Designing a Minibinder for a DUF3806 Protein

The target is a DUF3806 domain-containing protein from Acidobacteriaceae, and the sequence used may be a single domain of it. The site spans helices, strands and loops, mixing hydrophobic and charged side chains. All structures and binding outcomes here are computer predictions, not measurements.

Target sequence: MSAKDRLQQQQFGSLDEMMGAFAQEAVRQAAESHGMMLDFSPESVARLDTVLAAEKPGTGSDLEWATRLWGGYFGEVFRHNHPGNWVMAVYPGSDLSMPVIEVSGSQLYPLLKVQRRLTMGPAEDLASFYAKVSAALQARAKAN

Starting binder, 80 residues: MKKKRKITIEEVEKAIKKFEKIIKETKDPKEKKKAQKKLSVLTVALIFVKEGFDVGEIEDHLDDFDDDFDDDDLLNFPPQ

Predicted structure:
């Protein structure tokens, strides 16, 4: 049974638990398939960018899986370095809800960022996004 | 009076096909980029509606994104 089949069949008690499980599978796959250590550090985001450049999942279920897997990891980097949670929330202008990271009321969209990186190319790099968002979250925490 | 209804897999897949066609056919780079961003939102929603999550309700067509669909770097702050 593949890791995909196991995770799709598993029941989770919370959104945080579910997304964390996908992030742990991302860690395993990065090591086994890409020789990359993903340790939820801010520095690992550049290593994730390298993994995503090599993925090339096409369309359909492979793209969906890659988005969920690597997007889960990317969101967990934020949760490991900021006090945040996954919540289901509407993406503005769309009527569509998805898991987002919420930090003291601020919302960020790691699944969308990873999806854009995978489909729109390296101009959508994750490291620049993480640095900008992390700095903004820290600035808001000090001002409040 | 229209009633809101839950978004289905079929509705998301139909909207995806619309934006995939725009991406293939458009000669306007701005239109292409906007369609790619809308496609990203629909793709993420498809993941979770397939898993049984409630991804929202609509009264009309799912492919009617707001005119001011956000181009920000995927971060929203709460109001002060």
């Amino acid at each position: 049974m593949s890791a995909k089949d196991r995770l799709q069949q598993q029941q989770f008690g919370s959104l945080d638990e579910m997304m964390g499980a996908f992030a742990q599978e991302a860690v395993r796959q990065a090591a086994e398939s890409h020789g990359m250590m993903l340790d939820f550090s801010p520095e690992s985001v550049a290593r994730l960018d390298t993994v995503l450049a090599a993925e090339k999942p096409g369309t359909g279920s492979d793209l969906e899986w890659a988005t969920r897997l690597w997007g889960g990891y990317f969101g967990e980097v934020f949760r490991h370095n900021h006090p945040g949670n996954w919540v289901m929330a509407v993406y503005p202008g769309s009527d569509l809800s998805m898991p987002v990271i919420e930090v003291s009321g601020s919302q960020l969209y790691p699944l969308l960022k990873v999806q854009r990186r995978l489909t729109m190319g390296p101009a959508e790099d994750l490291a620049s996004f993480y640095a900008k968002v992390s700095a903004a979250l820290q600035a808001r925490a000090k001002a409040n | 009076m229209k009633k809101k209804r839950k978004i289905t897999i079929e509705e998301v897949e139909k909207a995806i096909k619309k934006f995939e066609k725009i991406i293939k056919e458009t000669k306007d780079p701005k239109e292409k980029k906007k369609a790619q961003k809308k496609l990203s939102v629909l793709t993420v929603a498809l993941i979770f509606v397939k898993e049984g999550f409630d991804v929202g309700e609509i009264e009309d067509h799912l492919d009617d994104f707001d005119d001011d669909f956000d181009d920000d770097d995927l971060l929203n702050f709460p109001p002060q």

Every mutation is in the binder. Each design is made from and compared with the parent sequence, the best one so far.

1. What happens with Leu74 to Gln, in a loop that lies against the target's Tyr91, Tyr109, Leu112, Lys113, Arg116 and Phe129? The mutation is computed to be unfavorable. Gln hydrogen-bonds to the backbone of target Lys113 and keeps Phe129, but loses the tyrosines and Leu112. A polar amide probably suits this largely hydrophobic pocket poorly.

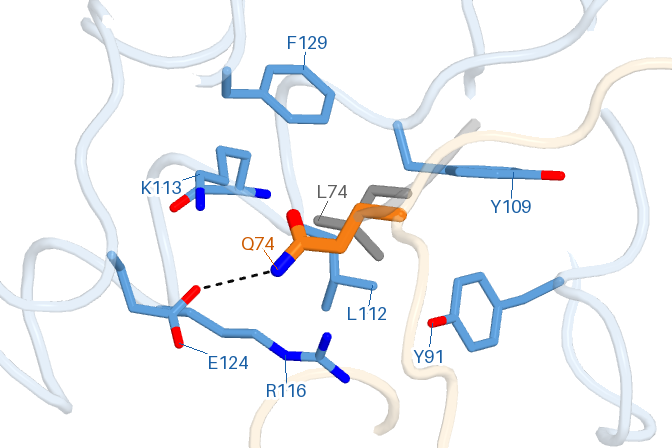
Leu74 to Gln near target Tyr109, Lys113 and Phe129, with the old side chain gray, the new one orange and target residues blue. Throughout, dashed lines are the polar contacts of just the one model drawn; the description keeps to bonds found in a majority of the models.

2. How does Asp67 to Ile fare, at a loop position with no stable target contact? It is computed to be favorable, and this design becomes the parent sequence. Ile packs against target Ser94, while binder Phe65 shifts onto target Asp95 and Leu96. Trading a charge for a hydrophobic group may help the loop settle there.

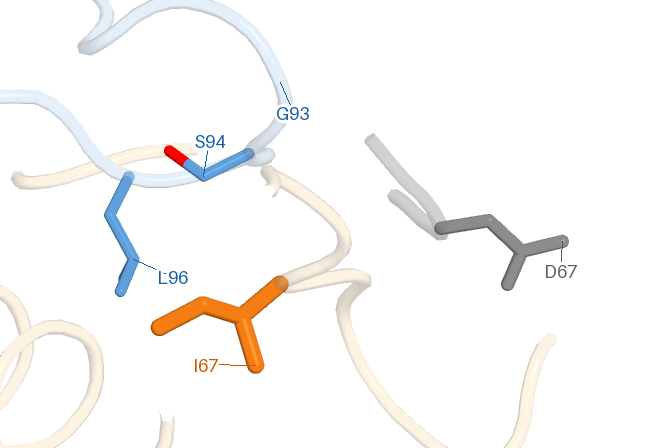
Asp67 to Ile near target Gly93, Ser94 and Leu96.

3. What follows from Asn76 to Phe with Pro78 to Asp, when Asn76 now lacks a lasting contact and Pro78 rests on target Arg140? The pair is computed to be neutral. Phe reaches the target's Leu108, Val133, Ala136 and Leu137, but Asp only grazes Arg140 and binder Leu74 loses its tyrosine packing. Gains and losses may cancel.

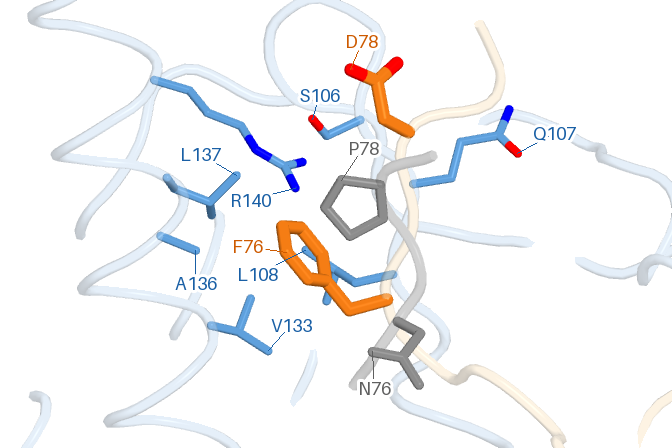
Asn76 to Phe and Pro78 to Asp near target Leu108, Val133 and Arg140.

4. Does Phe77 to Val matter, given that the ring covers target Ser106, Leu108, Val133, Ala136 and Leu137? The prediction is essentially unchanged. Val packs against target Arg140 instead, suggesting that this end of the binder can rearrange at little cost.

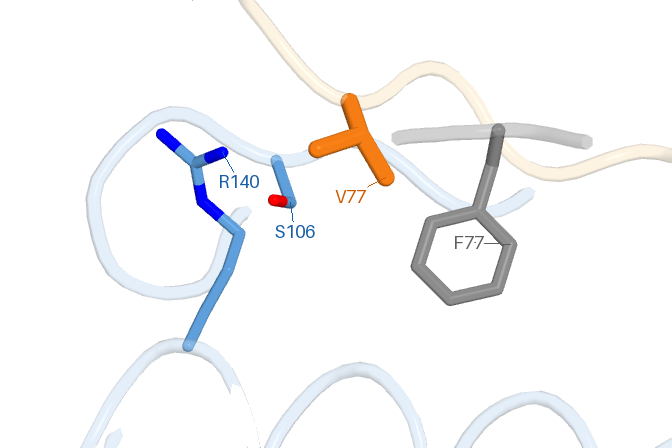
Phe77 to Val near target Ser106 and Arg140.

5. What about Lys37 to Tyr with Asn76 to Phe, where Lys37, in the second helix, touches target Arg116 and Met120 and Asn76 has no firm partner? This design is computed to be on a par with the parent sequence. Tyr keeps the packing without placing a positive charge beside Arg116, and Phe again finds the patch around target Val133. Neither apparent benefit yields a net gain.

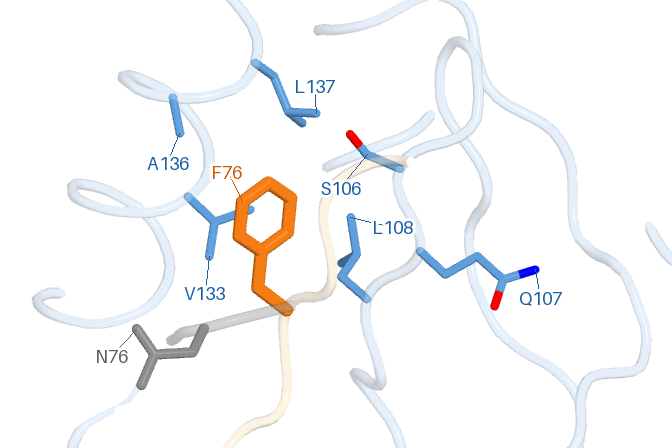
Asn76 to Phe near target Val133, Ala136 and Leu137.

6. How does Pro79 to Leu turn out, where the proline brushes target Arg140? The computed effect is negligible. Leu finds no lasting partner, and there was probably little to lose.

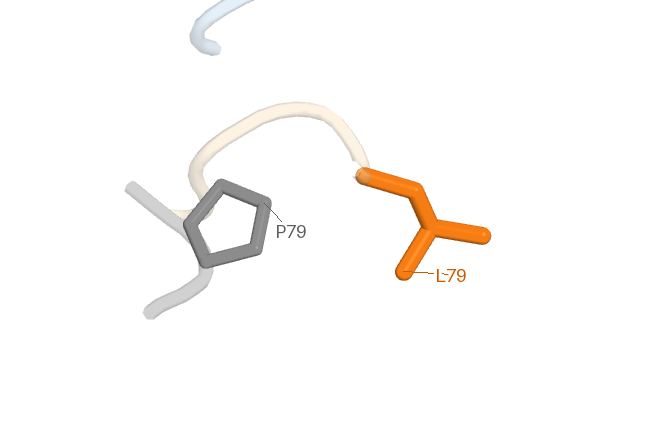
Pro79 to Leu, with no target residue near enough to show.

7. What does Glu57 to Thr do, at a strand position without steady target contact? It is computed to make no real difference. Thr also stays clear of the target, which likely explains the tolerance.

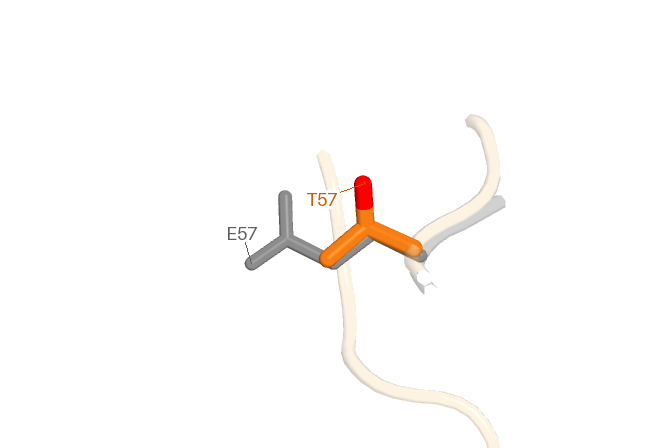
Glu57 to Thr, with no target residue within drawing range.

8. Next door, Ile58 packs against target Asp95, so what comes of Ile58 to Arg? The result is computed to be unfavorable. Arg forms no salt bridge, and binder Ile7 and Asp66 also lose hold of Asp95. The branched Ile may brace this region in a way flexible Arg cannot.

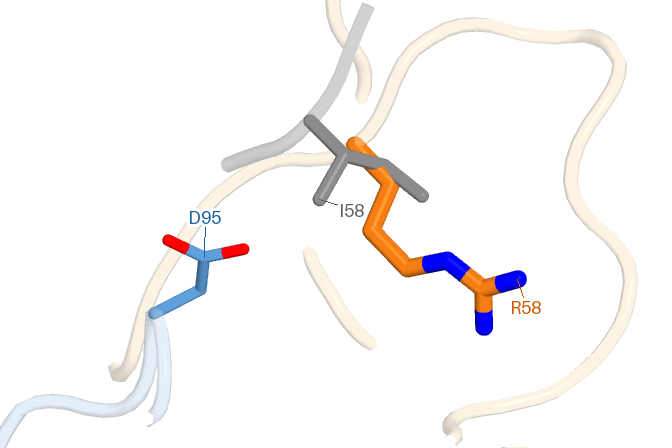
Ile58 to Arg near target Asp95.

9. In the second helix, Gln36 touches target Met120 and Val44 sits among target Met98, Leu111 and Leu112. What do Gln36 to Ile and Val44 to Met bring? Together they are computed to be strongly unfavorable. Ile keeps Met120, and Met extends to target Thr67 and Gln115, while binder Lys37 and Ser40 lose packing. Crowding by Met is plausible, though the two mutations are not separated.

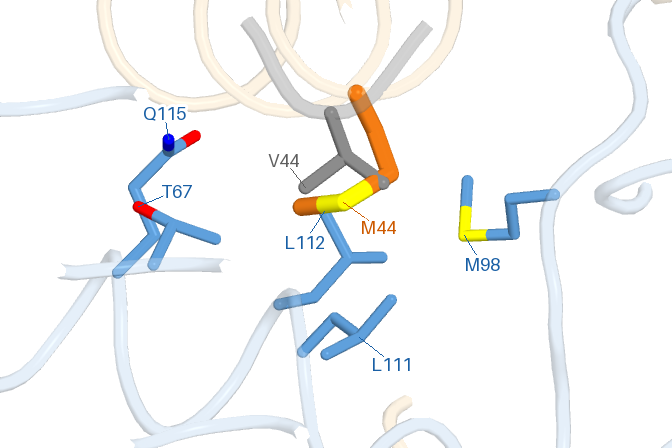
Val44 to Met among target Met98, Leu111, Leu112 and Gln115.

10. What is the effect of Phe53 to Val, in a loop resting on target Leu15, Met18 and Met88? A large unfavorable effect is computed. Val scarcely reaches Met88 and loses the others, so it is probably too short to cover this hydrophobic patch.

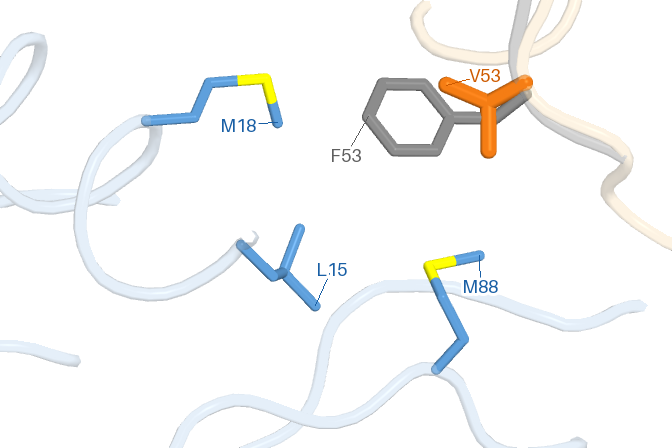
Phe53 to Val near target Leu15, Met18 and Met88.

11. How is Leu46 to Glu received, at a helix position that skims target Glu64? It is computed to be unfavorable. The new carboxylate lies close to that of Glu64, and repulsion is the likely cause.

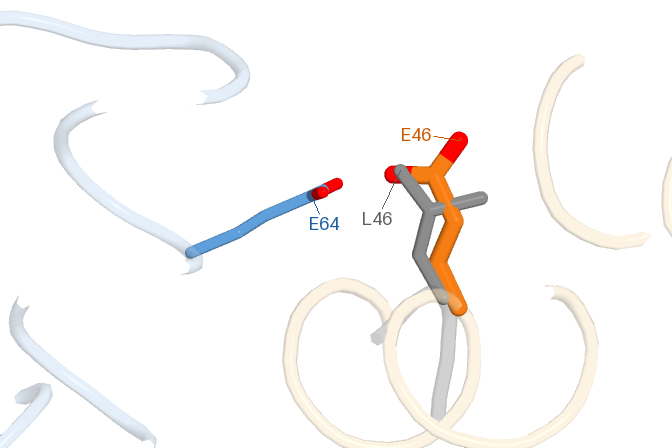
Leu46 to Glu beside target Glu64.

12. What results from Val44 to Phe, at the position facing target Met98, Leu111 and Leu112? This mutation is computed to be highly unfavorable. No reliable pose emerges, so the new contacts are unknown. Like the Met design, it suggests little room beyond a valine.

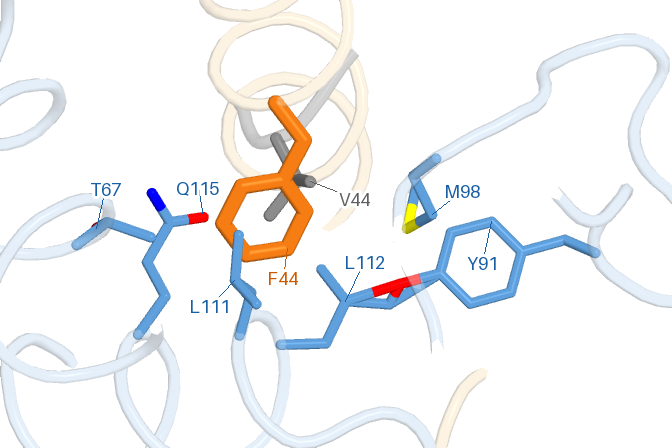
Val44 to Phe with target Met98, Leu111 and Leu112.

13. Binder Val55 shares a backbone hydrogen bond with target Ser97, and Leu75 touches target Phe129 and Lys132. How do Val55 to His and Leu75 to Trp perform? The combination is computed to be unfavorable. His still bonds to Ser97 and Trp moves toward target Val133 and Ala136, but binder Ile7 loses its contacts and Asp60 nears the like-charged target Asp95. Either larger side chain could be displacing its neighbors.

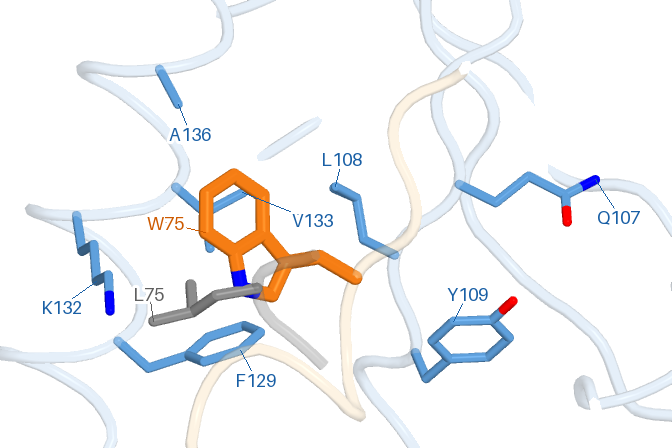
Leu75 to Trp near target Phe129, Lys132, Val133 and Ala136.

14. What happens when Asp70 to Glu, at a loop position with no stable contact, joins Pro78 to Asp, where proline rests on target Arg140? The pair is computed to be favorable, and both mutations enter the parent sequence. Neither new residue holds the target steadily. However, the backbones of binder Asp73 and Leu74 gain hydrogen bonds to target Tyr91 and Tyr109, and Pro79 settles on target Gly105. The benefit seems indirect and cannot be assigned to either mutation.

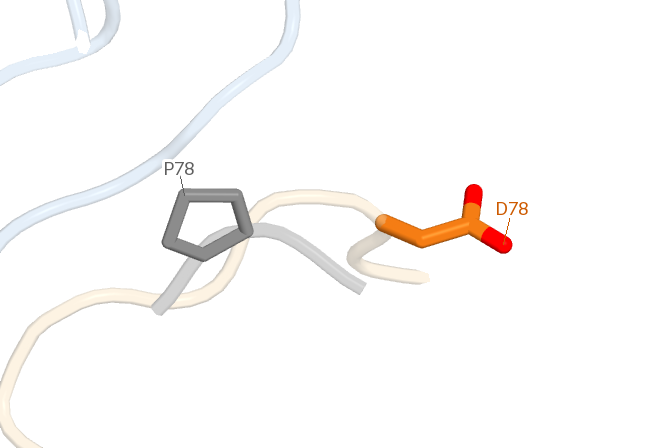
Pro78 to Asp, with no target residue near enough to show.

15. How do Glu57 to Thr and Pro79 to Leu fare together, with Glu57 still off the target and Pro79 now against target Gly105 and Gln107? They are computed to be unfavorable, although each was neutral earlier. Neither new side chain makes a lasting contact. The proline has probably acquired a role in this parent sequence.

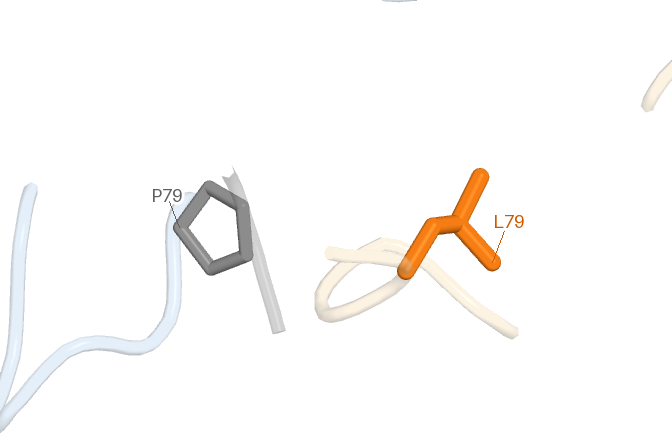
Pro79 to Leu, with no target residue within drawing range.

16. What does Ile67 to Ser do, when Ile now lightly touches target Gly93, Ser94 and Leu96? The computed effect is unfavorable. Ser grazes target Tyr91, while binder Phe65 and Asp66 lose their hold on target Asp95. As with the original Asp, a small polar residue seems to organize this loop less well.

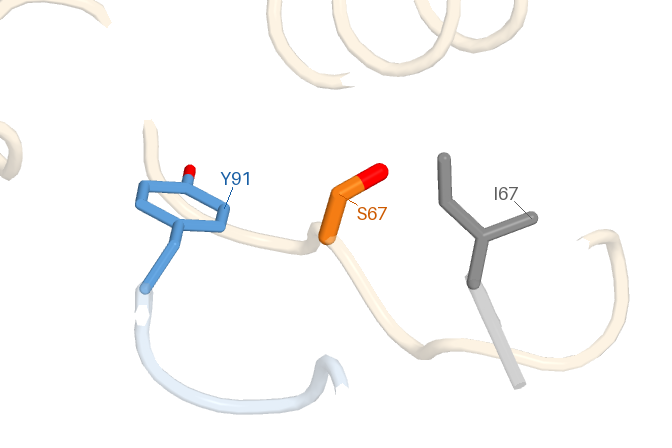
Ile67 to Ser near target Tyr91.

17. What comes of Phe77 to Val with Pro79 to Leu, when Phe77 lies on target Ala136 and Arg140, and Pro79 on target Gly105 and Gln107? This design is computed to be unfavorable. Val only brushes target Ser106, Leu makes no stable contact, and nearby backbone hydrogen bonds disappear. The tail probably loosens, though each mutation's share is unknown.

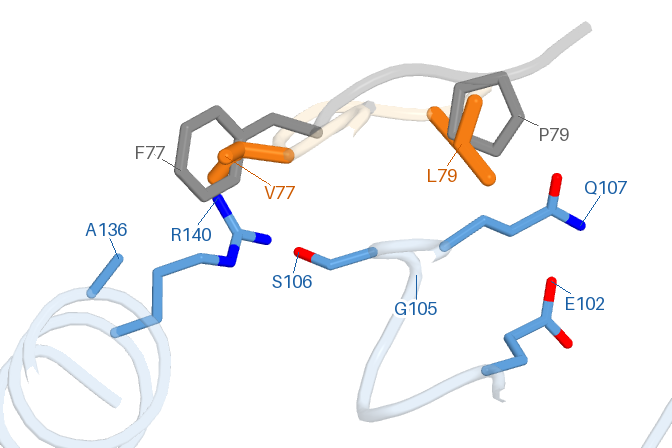
Phe77 to Val and Pro79 to Leu near target Gly105, Gln107 and Arg140.

18. Does Asp68 to Ala matter, at a loop position in faint contact with target Gly93? It is computed to be neutral. Ala touches Gly93 just as lightly, so the carboxylate appears dispensable.

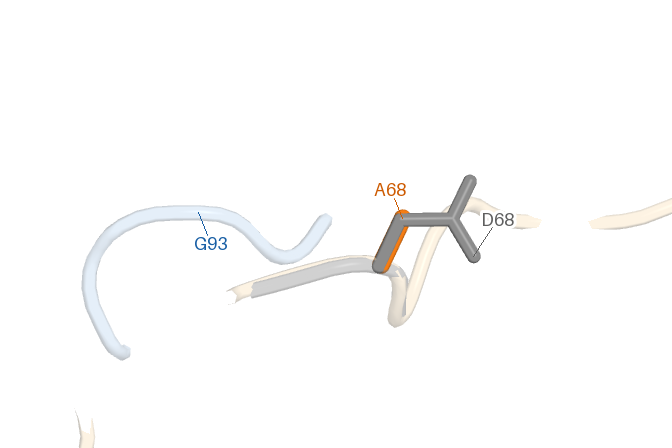
Asp68 to Ala near target Gly93.

19. Binder Phe48, in the second helix, packs against target Met19, Arg68, Pro99 and Leu111, and Ile58 against target Asp95. What follows from Phe48 to Tyr with Ile58 to Arg? The pair is computed to be unfavorable. Tyr trades Met19 and Arg68 for target Met18, and Arg hardly reaches Asp95. Since Arg alone was unfavorable earlier, the added hydroxyl may or may not contribute.

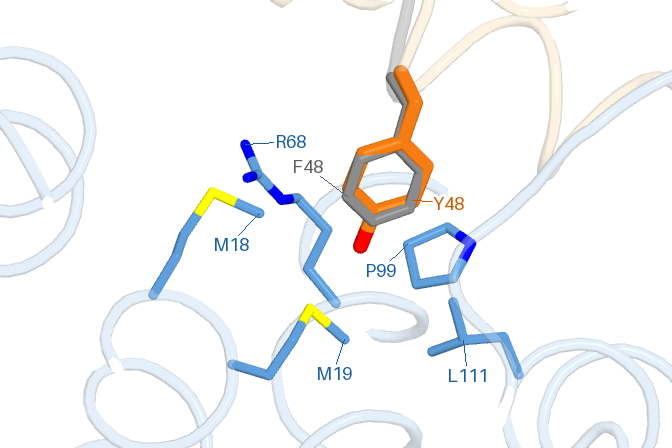
Phe48 to Tyr among target Met18, Met19, Arg68, Pro99 and Leu111.

The best overall is design 14, carrying Asp67 to Ile, Asp70 to Glu and Pro78 to Asp. It is computed to be favorable relative to the start, with a confidently modelled interface.

Final binder: MKKKRKITIEEVEKAIKKFEKIIKETKDPKEKKKAQKKLSVLTVALIFVKEGFDVGEIEDHLDDFDIDFEDDDLLNFDPQ

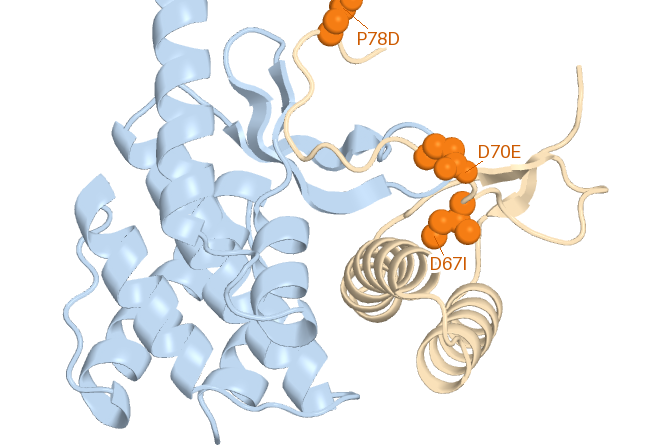
The final complex, with the target pale blue, the binder pale orange and the mutated side chains as orange spheres.

The predictions favor a binder anchored by well-fitted hydrophobic side chains: a compact Val44 against target Met98, Leu111 and Leu112, a large Phe53 over target Leu15, Met18 and Met88, and Leu74 beside target Tyr109 and Phe129. Binder Ile47 and Phe48 add packing, while Lys50 and Glu51 form salt bridges with target Glu64 and Arg68, though none of these four is varied alone.

Around that core, the predictions favor isoleucines at binder positions 58 and 67, Glu70 together with Asp78, and probably Pro79 once that pair is present. These appear to support the binder's fit along the target's backbone. They disfavor bulk at binder position 44, a small residue at 53, a polar one at 67 or 74, Arg at 58, and a negative charge at 46 beside target Glu64.